# Editing a minibinder against Septicolysin

The target is Septicolysin, from Bacillales.

Target sequence: MKTIPLAEAVKLKSILTKKISELIKEIHLVSNAVVEKGKDPKPSGRKLTEVEAELAQVRKDSRTLDKLIYRANIDYTLTFKDEELAIVEAIELASQLRAEASLCKDLGMAEKETLYHSTGDSVIFYKMAMYDPAEYRHRANELEKEAHRLSNLINAKNYQVQVEFDDSRYF

Starting binder: GMTLIDALKELISALKAGDAAAHDALAKYASFIRGQGDPDAIMLLDNAEKLARNGMFNDKEARSDLADFLEELVSELERAQ

Predicted structure:
């Protein structure tokens, strides 16, 4: 049985999604002909039934790839900071690290103390950071590095994992 | 104001630039692109989000292929103007 890397399955899925869109457009293109009264229609491209058959095949392959990708993302693991993570967990962790880095970066842009509400009243208010902004800028940088390292591990794992799929129809 | 074509070009540029830029542009422009209602743009945005969710934005070939699809769409949209 032919196998391909999980990474190639994911890339192929994107290609098939686009192919489905193109085949649907082709159906609309070939489904009708403008013909002079009393004359036989000329085909404007491939037979409609041929396009429909290809669309059905591509749709079948697309949902098969979905199943294979989901299963692989659950069943296979990688090690990150001495923890074993399923691929799906690692992908989510990478997203969470990037989100936390962004939050820390935003917090790191604050000044320790800024004027908050000065409308000419006798009471002056300040917006004060309840943390060290410089420490948060450092944390943001470290989180970005960590997310990048995890993303590299995921990408490497995506090429190591094999899924059973014959891609010869598309290459 | 920013147009659908402008947002798609920003996404293309970010995909060519790298992993971090691609994630940032996707987060920044996804809601706007969907809101414009172009079915082809939404399909390619869905592909972009799928690549991101499967950890494929670190794969230069994957980003380049998506950027090529988006460039094709931009060309089609520009011809329709």
């Amino acid at each position: 049985m032919k196998t391909i890397p999980l990474a190639e399955a994911v890339k192929l899925k994107s290609i098939l999604t686009k192919k489905i869109s193109e085949l649907i457009k082709e159906i609309h293109l070939v489904s009708n002909a403008v013909v002079e009264k009393g004359k036989d229609p000329k085909p404007s491209g491939r037979k409609l039934t041929e396009v429909e058959a290809e669309l059905a095949q591509v749709r079948k392959d697309s949902r098969t790839l979905d199943k294979l990708i989901y299963r692989a993302n659950i069943d296979y693991t990688l090690t990150f900071k001495d923890e074993e993570l399923a691929i799906v967990e690692a992908i989510e962790l990478a997203s969470q690290l990037r989100a936390e880095a962004s939050l820390c970066k935003d917090l790191g842009m604050a000044e320790k103390e800024t004027l908050y509400h000065s409308t000419g009243d006798s009471v002056i208010f300040y917006k004060m950071a309840m943390y060290d902004p410089a420490e948060y800028r450092h944390r943001a940088n470290e989180l970005e590095k960590e997310a990048h390292r995890l993303s590299n591990l995921i990408n490497a794992k995506n090429y190591q994992v094999q899924v059973e799929f014959d891609d010869s129809r598309y290459f | 104001g920013m147009t659908l074509i402008d947002a798609l070009k920003e996404l293309i540029s970010a995909l060519k630039a790298g992993d971090a830029a691609a994630h940032d542009a996707l987060a920044k422009y996804a809601s706007f692109i969907r809101g414009q209602g172009d079915p082809d743009a939404i399909m390619l945005l869905d592909n972009a989000e799928k690549l991101a969710r499967n950890g494929m934005f670190n794969d230069k070939e994957a980003r380049s292929d998506l950027a090529d699809f988006l460039e094709e769409l931009v060309s089609e949209l520009e011809r329709a103007q």

All structures and binding effects described here are predicted by computer, not measured in a laboratory.

## Trial 1: S31R and F69R

Problem: How do S31R in binder helix 2 and F69R in helix 4 affect predicted binding?

Solution: The pair scores far below the starting design, which stays. R31 makes no steady target contact. R69 gains a hydrogen bond to the backbone of target S14, but replaces an aromatic ring with a positive charge beside target K18, a likely mismatch.

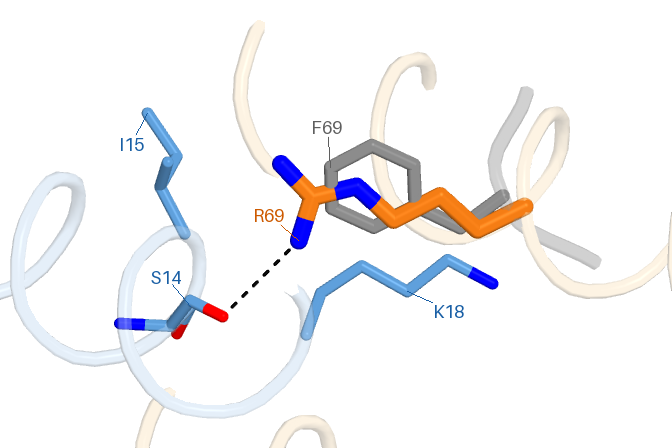
F69R near target S14, I15 and K18, with the old side chain gray, the new one orange and target residues blue. In every panel, a dashed line is a polar contact in that particular model; the text follows the consensus of the predictions, so the two can differ.

## Trial 2: R53K and F69W

Problem: What follows from R53K in helix 3 together with F69W?

Solution: Predicted affinity is higher, and both edits carry forward. Position 53 only grazes target I91 either way. F69 rests against target K18, whereas W69 also covers S14 and I15. Its broader ring plausibly buries more surface, though neither edit is tested alone.

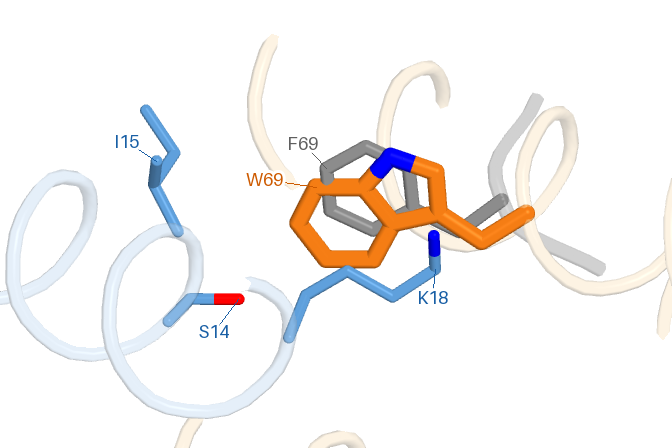
F69W beside target S14, I15 and K18.

## Trial 3: N54Y and M56Y

Problem: What happens with N54Y in helix 3 and M56Y in the following loop?

Solution: A large predicted loss rules the pair out. Y54 reaches target I69 and I91 but loses the backbone hydrogen bond to N158. Y56 bonds to the backbone of target A7 but leaves K11. Rigid rings may fit here less well than asparagine and flexible methionine.

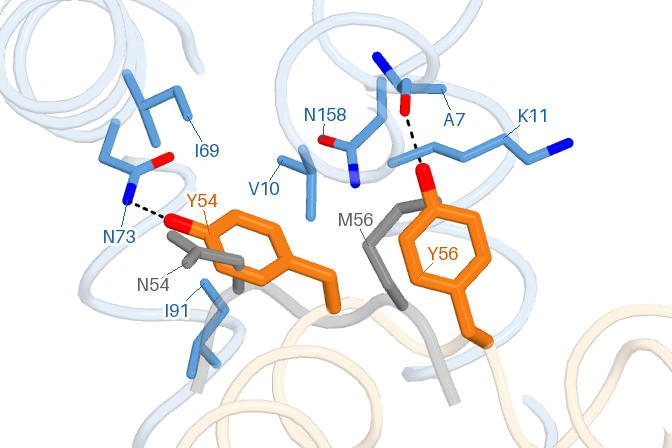
N54Y and M56Y among target A7, V10, K11, I69, N73, I91 and N158.

## Trial 4: N58D and E61T

Problem: How does the binder fare with N58D in the loop and E61T in helix 4?

Solution: Predicted binding is reduced, so neither is kept. D58 loses hydrogen bonds to target N152 and the S151 backbone, probably because aspartate cannot donate them. Short, neutral T61 gives up the salt bridge to target K11.

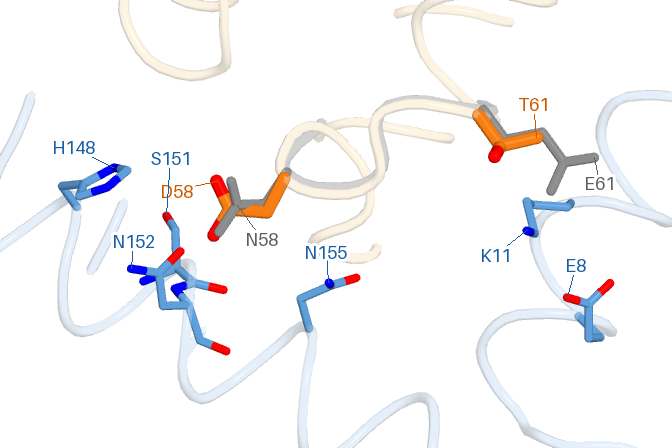
N58D and E61T near target K11, S151, N152 and N155.

## Trial 5: H23E and M43S

Problem: What do H23E in helix 2 and M43S in helix 3 do?

Solution: They score far below the best design so far and are dropped. E23 forms a salt bridge with target R98, where histidine offers packing and a hydrogen bond. Small S43 abandons methionine's packing against target T17, K18 and S21, which may outweigh the new charge pair.

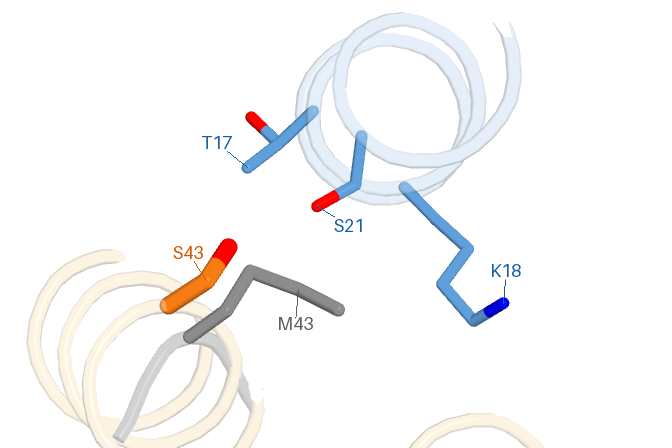
M43S facing target T17, K18 and S21.

## Trial 6: H23Y and L44D

Problem: Where does predicted affinity go with H23Y and, in helix 3, L44D?

Solution: It is lower, and the edits are discarded. Y23 still lies against target R98 but loses the hydrogen bond. D44 gains a salt bridge to target K18, which leucine only brushes. Binder N54 also loses its bond to target N73, so the cost may be spread out.

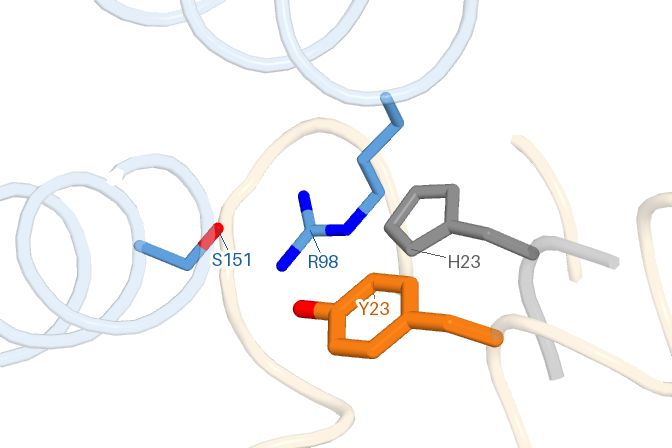
H23Y near target R98 and S151.

## Trial 7: N54Y and E61R

Problem: What results from pairing N54Y with E61R?

Solution: The result is a predicted loss, and the best design so far stands. Y54 hydrogen-bonds to target Y70 instead of N73 and N158. R61 reverses the charge facing target K11 and loses that salt bridge. Either change could be responsible.

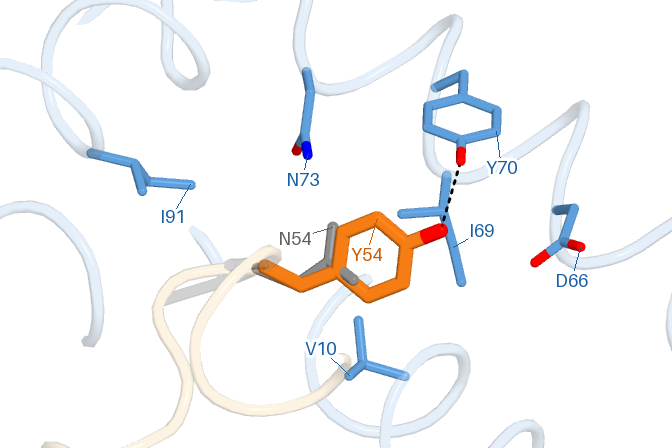
N54Y near target V10, I69, Y70 and N73.

## Trial 8: N54S and D59N

Problem: How do N54S and the loop edit D59N compare with the best design so far?

Solution: Predicted binding is sharply reduced, and neither stays. S54 keeps the backbone bond to target N158 but seems too short to reach N73. Neutral N59 still hydrogen-bonds to target Y159 but loses the salt bridge and packing with K11.

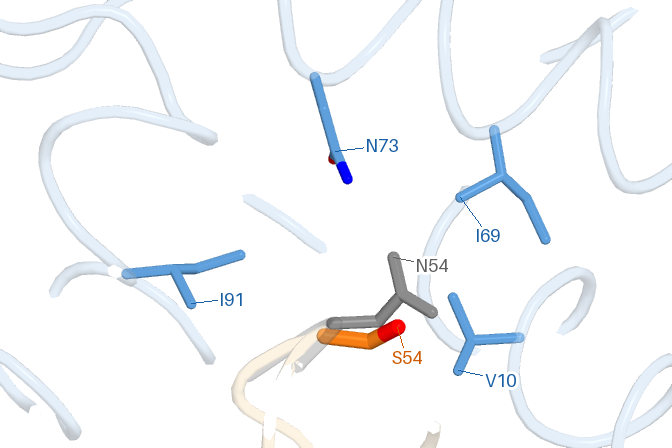
N54S near target V10, I69, N73 and I91.

## Trial 9: D40E and E61D

Problem: What is the effect of D40E in helix 3 alongside E61D?

Solution: Predicted binding is essentially unchanged, and the pair is not adopted. Longer E40 keeps the salt bridge to target K25 and adds bonds to K18 and S21. Shorter D61 loses its bridge to target K11, and binder M43 loses some packing. Gains and losses may cancel.

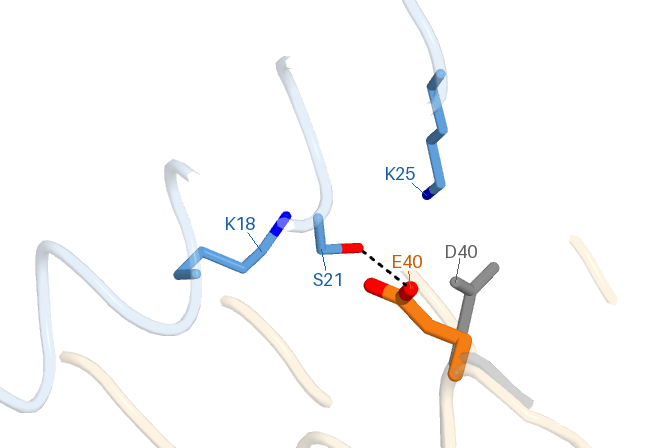
D40E facing target K18, S21 and K25.

## Trial 10: A14G and K50E

Problem: What do A14G in helix 1 and K50E in helix 3 bring?

Solution: They score above the best design so far and carry forward. Binder position 14 has no steady target contact before or after. K50 pairs with target D66 but sits near positive K13; E50 pairs with K13 but sits near negative D66. K13 appears to be the more valuable partner, although A14G could contribute indirectly.

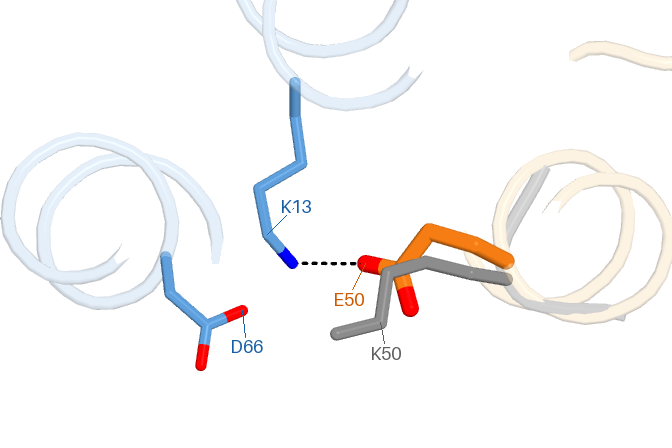
K50E near target K13 and D66.

## Trial 11: M43P and N47D

Problem: How does the design respond to M43P and N47D, both in helix 3?

Solution: Predicted affinity is much lower, so both are dropped. P43 loses most of methionine's packing and may distort the helix. D47 still bonds to the side chain of target S14, but loses the bond to its backbone and the contact with T17.

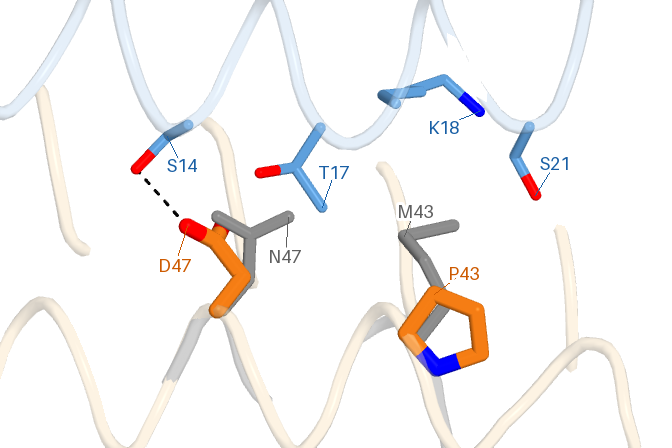
N47D and M43P against target S14, T17, K18 and S21.

## Trial 12: N47F and E61L

Problem: What comes of N47F with E61L?

Solution: The predicted loss is large, and neither is retained. F47 touches target S14 but cannot make asparagine's hydrogen bonds, and L61 cannot form a salt bridge with target K11. Hydrophobic side chains seem poor substitutes for these polar links.

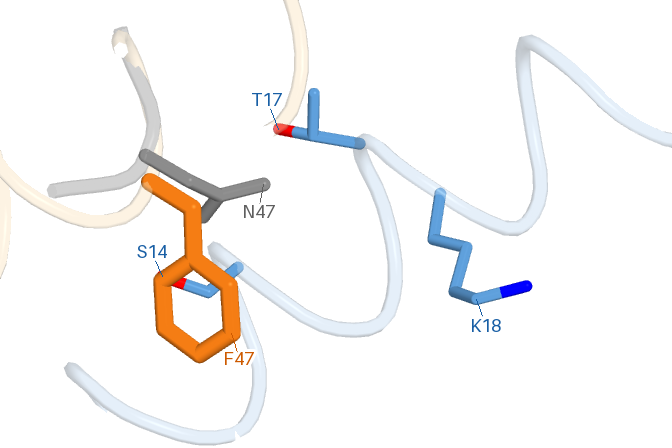
N47F near target S14, T17 and K18.

## Trial 13: N58E and K60E

Problem: How does predicted binding respond to N58E and, in helix 4, K60E?

Solution: It stays about level, and the best design so far remains. E58 trades a hydrogen bond to target N152 for one to H148 while still resting against S151 and N155, so the N152 bond looks replaceable. Neither residue at position 60 steadily contacts the target.

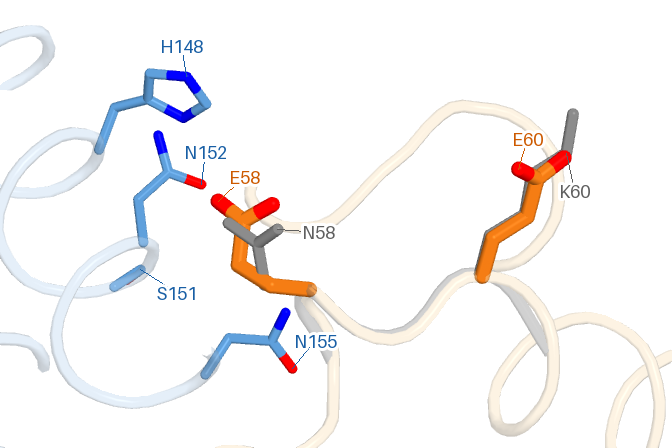
N58E and K60E with target H148, S151, N152 and N155.

## Trial 14: D40H and E50K

Problem: What happens when D40H accompanies E50K?

Solution: The variant scores below the best design so far and is set aside. H40 loses the salt bridge to target K25, while K50 turns attraction to target K13 into likely repulsion. Both remove an acidic partner from a target lysine.

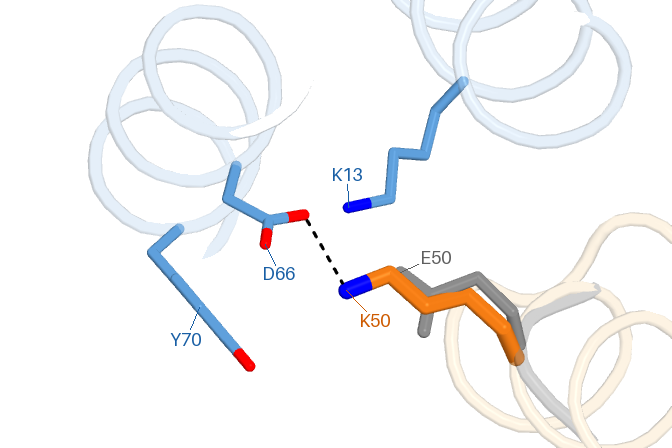
E50K near target K13, D66 and Y70.

## Trial 15: E50K and W69F

Problem: How does the combination of E50K and W69F fare?

Solution: Predicted binding is greatly reduced, so E50 and W69 stay. K50 regains the bridge to target D66 but again sits near K13. F69 keeps target K18 while uncovering S14 and I15. This supports the earlier readings of both positions without separating their effects.

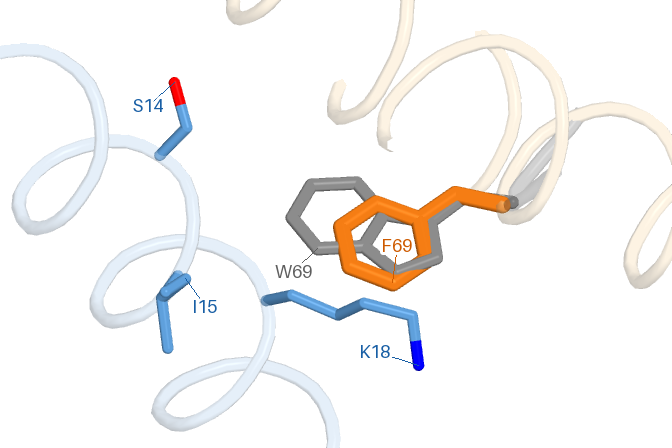
W69F beside target S14, I15 and K18.

## Trial 16: L51R and M56S

Problem: What do L51R in helix 3 and M56S in the loop do?

Solution: They score far below the best design so far and are not kept. Beforehand, L51 grazes target V10 and S14, and M56 nestles against A7, V10, K11 and N158. The edited binder's placement is too uncertain for new contacts to explain the result.

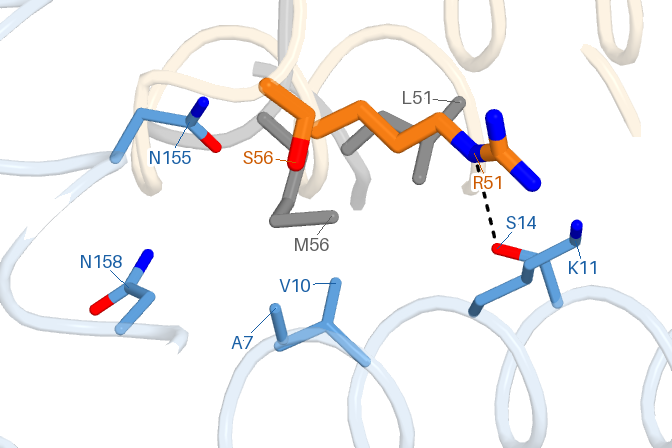
M56S and L51R near target A7, V10, K11, S14 and N158.

## The final design

The best design overall comes from trial 10 and carries A14G, K50E, R53K and F69W. It scores far above the start, with a confidently predicted interface.

Final binder: GMTLIDALKELISGLKAGDAAAHDALAKYASFIRGQGDPDAIMLLDNAEELAKNGMFNDKEARSDLADWLEELVSELERAQ

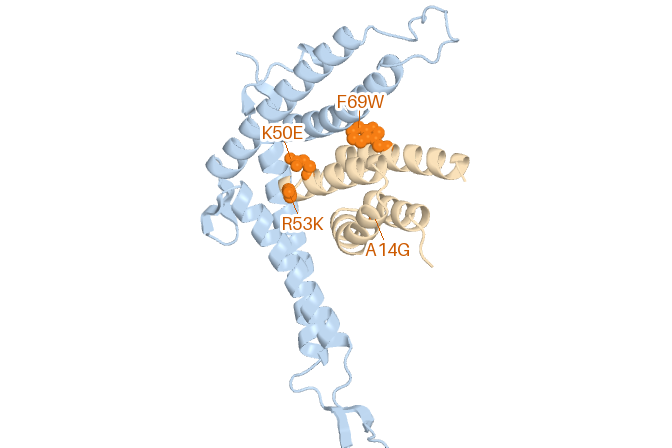
The whole final complex, with the target pale blue, the binder pale orange and side chains that differ from the start as orange spheres.

## What the target wants

Because the edits come in pairs, single-position preferences are inferences. The predictions favor a broad aromatic ring at binder position 69, with tryptophan covering target S14, I15 and K18. They also favor methionine's long, flexible side chain at 43, against target T17, K18 and S21, and at 56, against A7, V10, K11 and N158.

Target lysines appear to want acidic partners: binder D40 for K25, E50 for K13, and D59 and E61 for K11. Hydrogen bonding favors binder N47 at target S14, N54 at N73 and N158, and H23 at R98. Position 58 seems more tolerant, accepting glutamate as well as asparagine.

The predictions argue against positive charges beside target lysines, serine or proline in place of the methionines, and bulky rings in place of N47 or N54. A new salt bridge is no guarantee of a predicted gain when packing or hydrogen bonds are lost along the way.